User: The target is toxin RelE from Bacteroidota: MVREIIFFETHFIEFYQKQNAKVKGKIQYVFELLKQVDRVPEKFLKHLTGSNGLYEIRIDYQSNIYRIFCCFDQGKLVVLFNGFQKKT

My starting antibody Fv is: VH: QITLKESGPTLVKPTQTLTLTCSFSGFSLTTTRLGVGWIRQPPGKALEWLALIYSTGSKYHTTSLKTRLTISKDTSKNQVVLTMTNMDPVDTATYYCARNIITEIGNSWVLDIWGQGTTVTVSS VL: ELVLTQPPSVSAAPGQKVTISCSGSSSEFEDGYASWYQQLPGTAPKLLIYDNDERPSGIPDRFSGSKSGTSATLGITGLQTGDEADYYCGTFDPFSFEHVFGGGTELTVL

The two are predicted to dock like this:
């Protein structure tokens, strides 16, 4: 396992459980990449320039953009919370 | 050399549970980006993916058969096991196990090396 | 649910070129990656093409792949009688988290 994924409080998990099967599938896909691949494509994981170690996991589905904010702490990927933006 | 081989019963009665074992060599499920999947092919028909297990222990099943399929691994024995419950004559097929790889940059998820397959007939 | 559609059969003479198409049923396939598998009569499938256009070691360069939009294509030049097989396109659908195969194309070399 290249990266261990942990969750800060319950913010993301509560969001995740409300999503339909397709969005859940895409989240699982990106999380599996994060666990297994050293160099994840920037379309899935992007460092937020000017932030102090904040990263964004990006997921597009239909008219929606899902942004999952995370950081690294002691070699673990800590999922903090989600952002949501309707794509037009 | 990388090889995979399927083993299990060749004849199963309707309603019985099928258990298939994939024994492989030349790689280990301790390596990242590797998994083993199961695919079936009814006589004269197309390939149908069934299930997949990765070195991480993550497991995935085709949605239409999810309640009937269980996949597990024994990393120390280089084995992956597929169990399929409530077999029916329409489940008659050749069953393959195959190595799944995620390419180094994560853009492709493919079945690069296949076993020879085992034919399972479901008949009373 | 993503469906990959292939022609049921194609044919060409030895030495000629043939192409096999693979069309995805949804726009989700636009960002996907196509793979191709050869299944010789009575044998297991063999990976021919991955990442749309990459060949594994040992696959001759007369096999080629491409993808544009929701359509992928396998090209075979210099056809030989040993190329008679079923050809399957495939992709990993990140939305359903499943491997998806096309229906297969039977290539006959006349």
């Amino acid at each position: 396992m290249v990266r261990e994924i942990i969750f800060f409080e319950t913010h993301f998990i509560e969001f995740y459980q409300k999503q339909n099967a397709k969005v859940k599938g895409k989240i699982q896909y990106v999380f599996e990449l994060l666990k297994q691949v050293d160099r994840v494509p920037e379309k899935f994981l992007k460092h937020l320039t000017g932030s102090n170690g904040l990263y964004e996991i990006r997921i597009d589905y239909q008219s929606n953009i899902y942004r999952i904010f995370c950081c690294f702490d002691q070699g673990k990927l800590v999922v903090l919370f989600n952002g949501f933006q309707k794509k037009t | 050399q990388i090889t995979l081989k399927e083993s299990g019963p060749t004849l199963v009665k309707p309603t019985q549970t099928l258990t298939l074992t994939c024994s492989f060599s030349g790689f280990s499920l301790t390596t990242t980006r590797l998994g083993v999947g199961w695919i079936r092919q009814p006589p004269g028909k197309a390939l149908e993916w069934l299930a997949l297990i990765y070195s991480t222990g993550s497991k995935y099943h085709t949605t239409s058969l999810k309640t009937r399929l269980t996949i597990s691994k024994d990393t120390s024995k280089n084995q992956v096991v597929l169990t399929m419950t409530n077999m029916d004559p329409v489940d008659t097929a050749t069953y393959y196990c195959a190595r799944n790889i995620i390419t180094e940059i994560g853009n492709s998820w493919v079945l690069d090396i296949w076993g020879q397959g085992t034919t399972v007939t479901v008949s009373s | 649910e993503l469906v990959l559609t292939q022609p049921p059969s194609v044919s060409a003479a030895p030495g000629q070129k043939v192409t096999i198409s693979c069309s995805g049923s949804s726009s989700e396939f636009e960002d996907g990656y196509a793979s191709w598998y050869q299944q010789l009569p009575g044998t297991a499938p063999k990976l021919l093409i991955y990442d749309n256009d990459e060949r594994p070691s040992g696959i001759p360069d007369r096999f080629s792949g491409s993808k544009s939009g929701t359509s992928a294509t396998l090209g075979i030049t210099g056809l030989q009688t040993g190329d008679e097989a079923d050809y399957y396109c495939g992709t990993f659908d990140p939305f359903s988290f499943e491997h998806v195969f096309g229906g297969g194309t039977e290539l006959t070399v006349l």

Where do they meet?

Model: Mainly along a helical stretch of the target. The heavy chain surrounds target E32 and Q36, while the light chain covers target K22, K26, Y29 and nearby Y61. Numbering runs sequentially along each chain. All structures and binding outcomes here are computed predictions, not measurements.

User: Is binding gained or reduced with heavy S58E?

Model: Reduced, in the prediction. This CDR-H2 serine hydrogen-bonds to target E32, and the variant has no reliable pose. Glutamate probably repels that acidic neighbour.

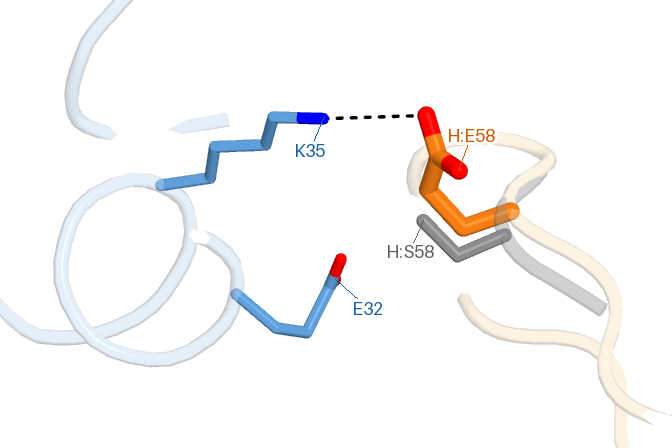
Heavy S58E near target E32 and K35, with the old side chain gray, the new one orange and target residues blue. Each close-up shows one of several predicted models, with close polar atoms joined by dashes; the description keeps to bonds found in a majority of the models.

User: I can only afford improvements. Does heavy Y54L qualify?

Model: It qualifies; predicted binding goes up, making this the baseline. In CDR-H2, leucine keeps tyrosine's contact with target E32 but leaves Q36. Heavy R33 also stops packing against target Q36, while heavy S55 gains a hydrogen bond to it. The smaller side chain may let the loop settle differently.

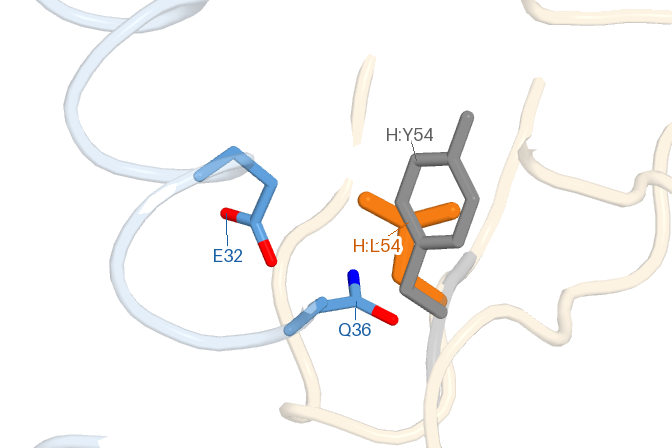
Heavy Y54L near target E32 and Q36.

User: Would light F95D be a gain or a loss?

Model: A predicted loss. This CDR-L3 phenylalanine lies against target K22, K26 and Y61, and aspartate yields no dependable pose. Nonpolar packing seems more useful here than a charge complementing the lysines.

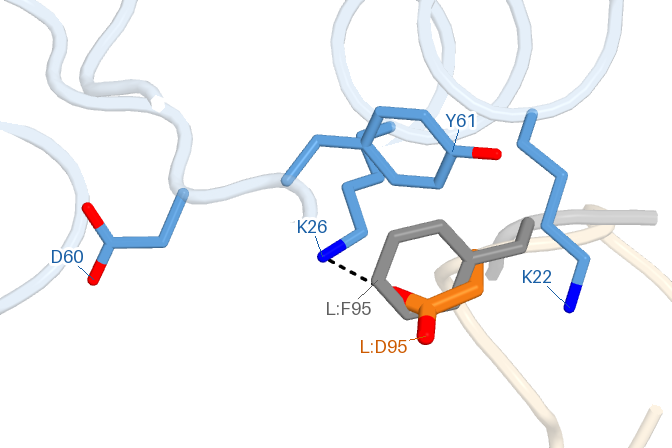
Light F95D near target K22, K26, D60 and Y61.

User: Give a verdict on heavy Y60F/light F95R: tighter, looser or the same?

Model: Much looser, as modelled, with no trustworthy pose. Heavy Y60F removes the hydroxyl bonded to target E32, and light F95R brings positive charge toward the target lysines. Either could hurt.

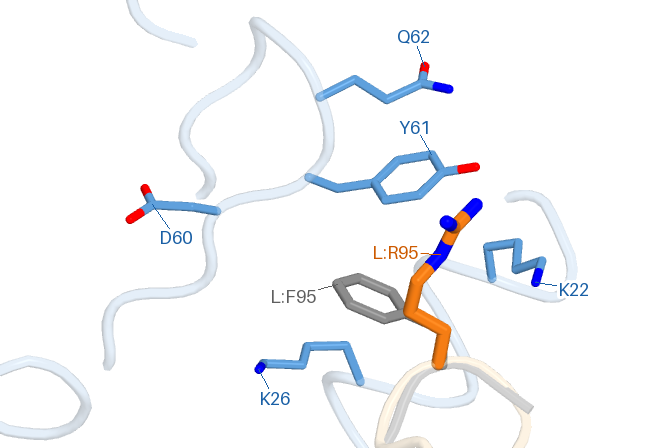
Light F95R overlaid on the earlier pose, near target K22, K26 and Y61.

User: Does light P94Y improve on the baseline?

Model: No, predicted binding declines. Both residues touch target K26 and Y29 and share a backbone hydrogen bond with K26, so contacts don't explain it. Proline's rigidity may help shape CDR-L3.

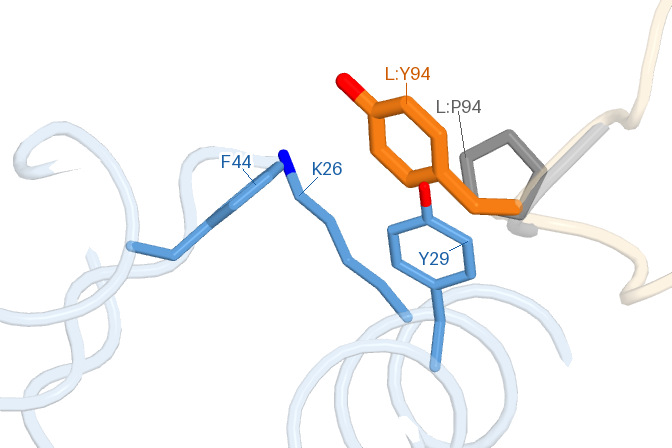
Light P94Y near target K26, Y29 and F44.

User: Is binding gained or reduced with heavy I102L/light E28I?

Model: Greatly reduced, by prediction. In the baseline, heavy I102 in CDR-H3 meets target L33 and Q36, and light E28 in CDR-L1 touches target Y61. The variant cannot be placed reliably, and this round cannot separate altered shape from lost charge.

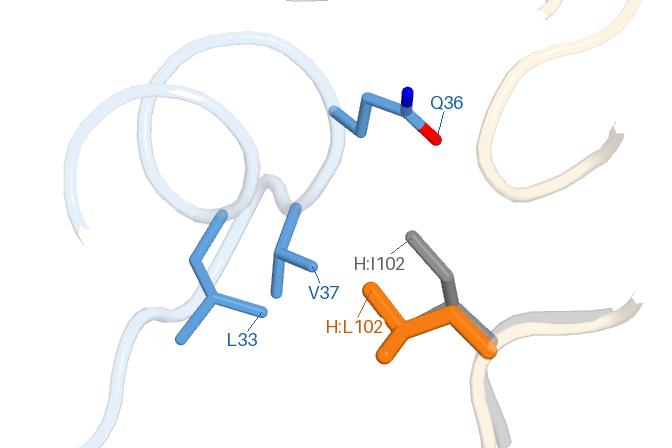
Heavy I102L near target L33, Q36 and V37.

User: Does light F97W earn a place in my budget?

Model: It doesn't; computed binding goes down. Tryptophan keeps phenylalanine's contacts with target Q28 and Y29, adds G25 and E32, and hydrogen-bonds to the G25 backbone. Light E28 also gains a bond to target Y61. However, heavy T32 leaves target M1 and heavy Y60 loses its bond to target E32, suggesting that the larger ring shifts the fit.

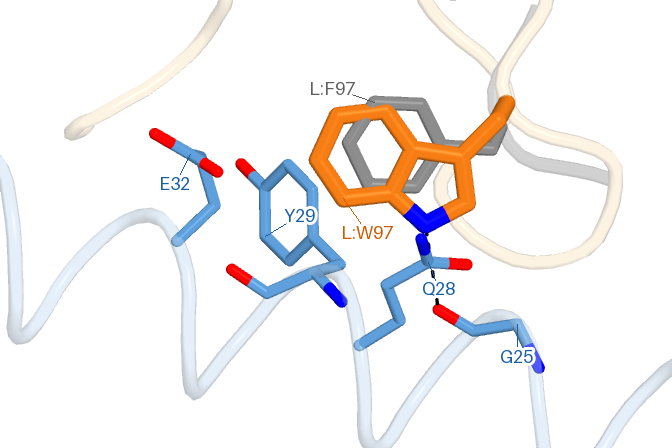
Light F97W near target G25, Q28, Y29 and E32.

User: Would light D31N/F92Y be a gain or a loss?

Model: A large predicted loss, leaving the pose uncertain. Light D31 has no consistent target contact, whereas light F92 rests on target Y29. The added hydroxyl may fit poorly, but neither substitution is tested alone.

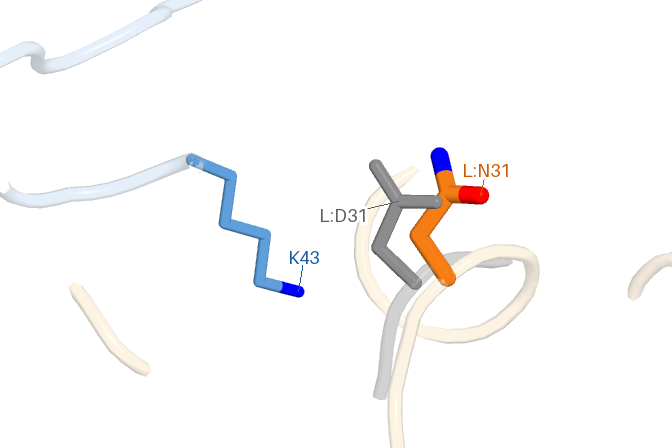
Light D31N overlaid on the earlier pose, with target K43.

User: What is the verdict on heavy R33Y/W109H?

Model: Much looser, the prediction says. Heavy R33 in CDR-H1 touches target V37 and makes a backbone hydrogen bond to Q36, while heavy W109 in CDR-H3 covers target Y29 and E32. No convincing pose remains. Histidine offers less nonpolar surface, though losing arginine may also matter.

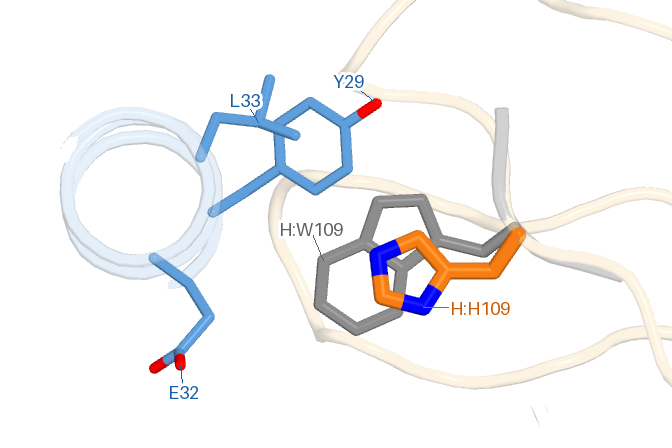
Heavy W109H overlaid on the earlier pose, near target Y29, E32 and L33.

User: Does heavy R33H alone beat the baseline?

Model: No, expected binding declines, and the pose is unresolved. Histidine could in principle keep a backbone bond to target Q36, so arginine's charge or its reach along target V37 may be what counts.

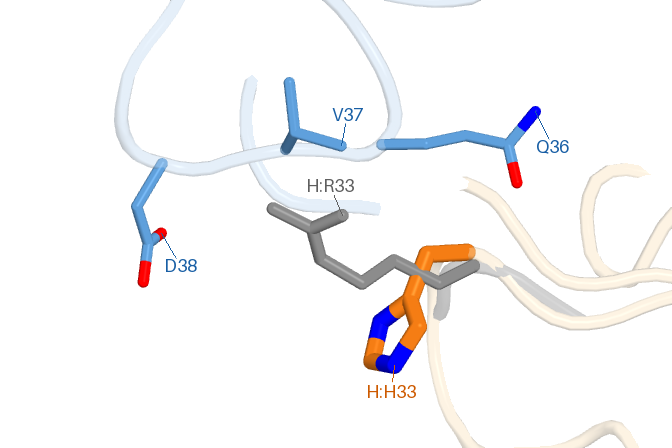
Heavy R33H near target Q36, V37 and D38.

User: Is binding gained or reduced with heavy L54T/S55Y?

Model: Reduced, as computed. Threonine only grazes target E32, where leucine packs. Tyrosine trades serine's bond to target Q36 for packing on M1 and Q36 and bonds to the V2 and K35 backbones. Neighbouring contacts shift too, and the additions apparently fail to repay the losses.

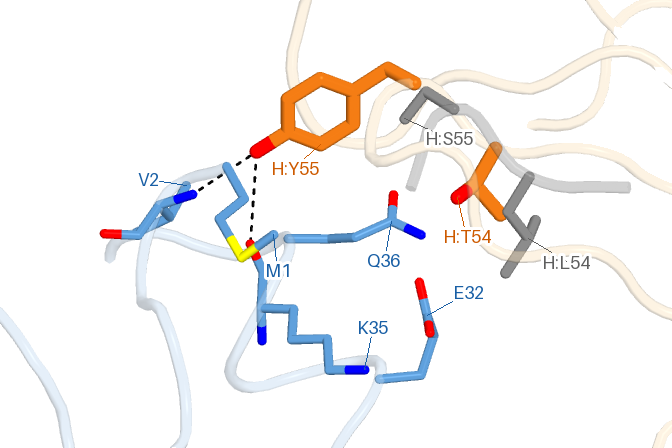
Heavy L54T/S55Y near target M1, V2, E32, K35 and Q36.

User: Does light F97V qualify for my budget?

Model: It qualifies; predicted binding rises sharply, and this becomes the baseline. Valine sits against target G25 instead of Q28 and Y29. Glycine has no side chain, so a compact partner may let the helix approach closely, consistent with tryptophan's poorer showing.

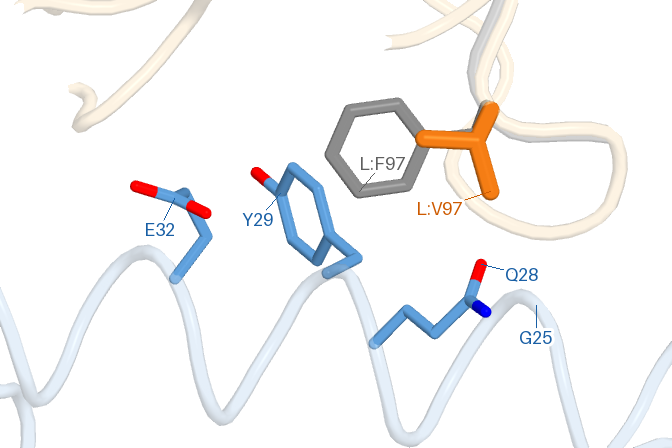
Light F97V near target G25, Q28, Y29 and E32.

User: Would light F95Y/V97S be a gain or a loss?

Model: Neither; modelled binding is about level, so the baseline stays. Tyrosine keeps the ring's contacts and bonds to the target D60 backbone, while serine only brushes target G25 and Q28. Heavy Y60 and light P94 lose their hydrogen bonds to the target. Gains and losses may cancel.

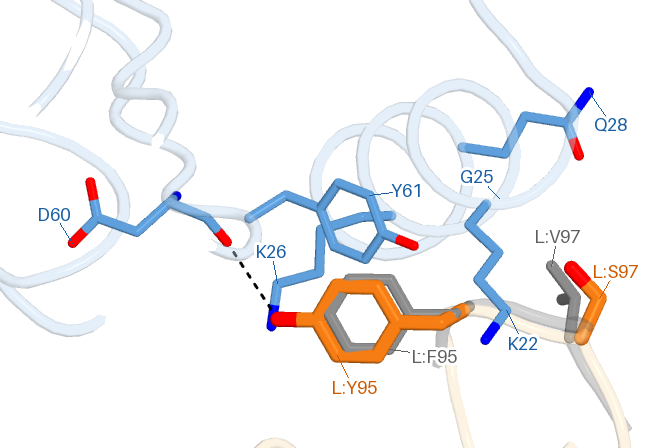
Light F95Y/V97S near target K22, G25, K26, D60 and Y61.

User: Is light F95I tighter, looser or the same?

Model: Much looser, in the prediction. Isoleucine still reaches target K22, K26 and Y61, but light P94 loses its bond and packing with target K26, and heavy N107 leaves target L33. A branched side chain may seat the loop less well than a flat ring.

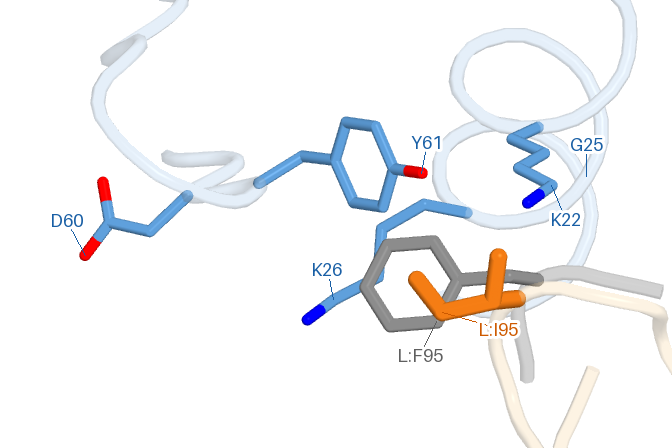
Light F95I near target K22, K26 and Y61.

User: Does heavy T32S/W109Y improve on the baseline?

Model: Yes, predicted binding improves, and both substitutions carry forward. In CDR-H1, serine replaces threonine's packing on target M1 with a hydrogen bond to its backbone. Tyrosine keeps tryptophan's contact with target Y29 but not E32. Target E32 also gains packing from heavy T56 and loses its bond from heavy Y60. Neither substitution can be credited alone.

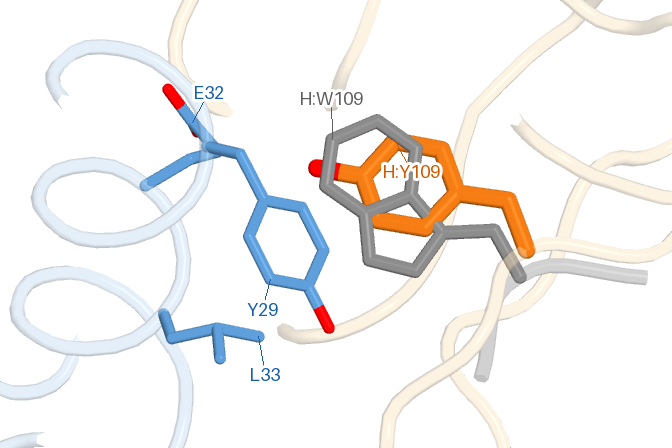
Heavy W109Y near target Y29, E32 and L33.

User: Is binding gained or reduced with heavy T56Y/Y109R?

Model: Greatly reduced, as modelled, with no credible pose. Heavy T56 bonds to target E32 and nestles against K35 and Q36, where tyrosine may be too bulky. Arginine meanwhile removes an aromatic partner of target Y29.

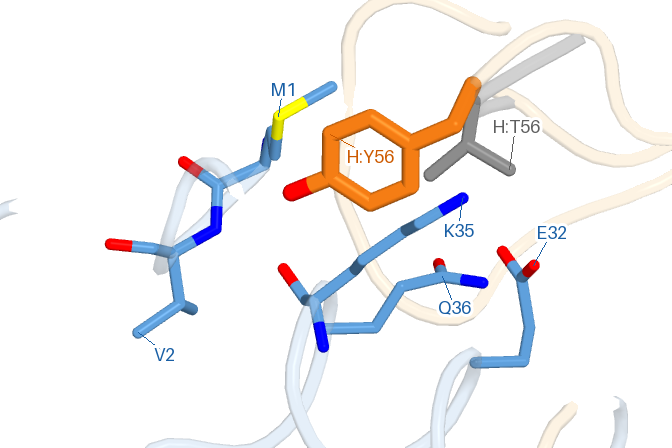
Heavy T56Y overlaid on the earlier pose, near target E32, K35 and Q36.

User: Is heavy S32I/S58Y worth my budget?

Model: It isn't; expected binding goes down. Isoleucine touches target M1 and Q36, and tyrosine touches target Q28 and E32, but the serines' hydrogen bonds to target M1 and E32 disappear. Bulk seems a poor exchange for those bonds.

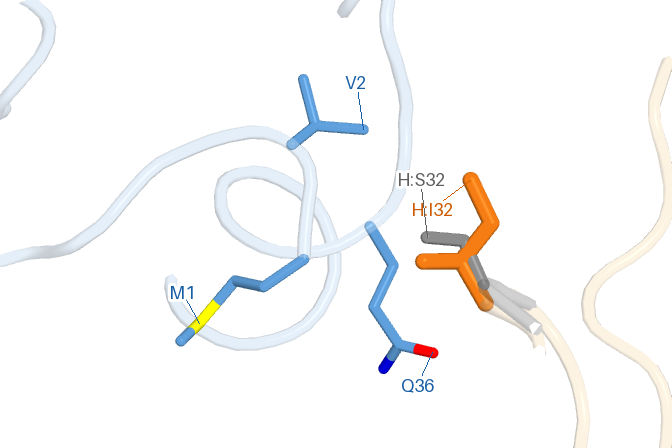
Heavy S32I near target M1, V2 and Q36.

User: Which design is best overall?

Model: The one with heavy T32S/Y54L/W109Y and light F97V, predicted to bind far better than the start: VH: QITLKESGPTLVKPTQTLTLTCSFSGFSLTTSRLGVGWIRQPPGKALEWLALILSTGSKYHTTSLKTRLTISKDTSKNQVVLTMTNMDPVDTATYYCARNIITEIGNSYVLDIWGQGTTVTVSS VL: ELVLTQPPSVSAAPGQKVTISCSGSSSEFEDGYASWYQQLPGTAPKLLIYDNDERPSGIPDRFSGSKSGTSATLGITGLQTGDEADYYCGTFDPFSVEHVFGGGTELTVL

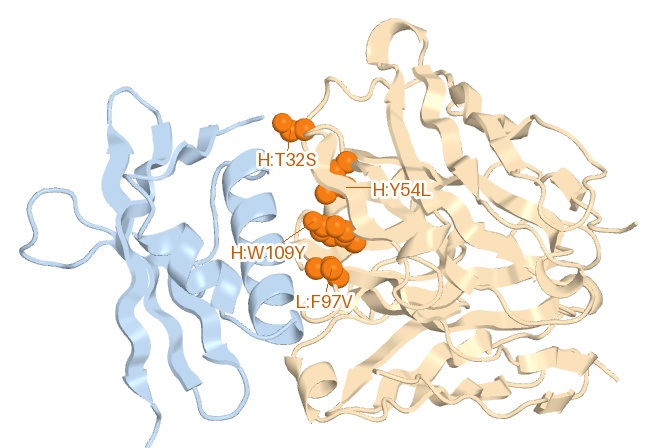
The final complex, with the target pale blue, the binder pale orange and side chains that differ from the start as orange spheres.

User: What does this target want from a binder?

Model: Around target E32 and Q36, the predictions favor small hydrogen-bonding residues at heavy S55, T56 and S58, with leucine at heavy 54. They also favor keeping heavy R33 and I102 beside target Q36. Heavy S32 reaches the target M1 backbone, though its benefit is seen only together with heavy Y109.

Around target Y29, they favor aromatic packing from heavy Y109 and light F92. CDR-L3 does best with proline at light 94, a flat ring at light 95 against target K22, K26 and Y61, and compact valine at light 97 facing target G25.

They disfavor an acid at heavy 58, histidine at heavy 33, charged or branched residues at light 95, and large rings at light 97. Extra contacts from bulkier side chains are no guarantee of better predicted binding.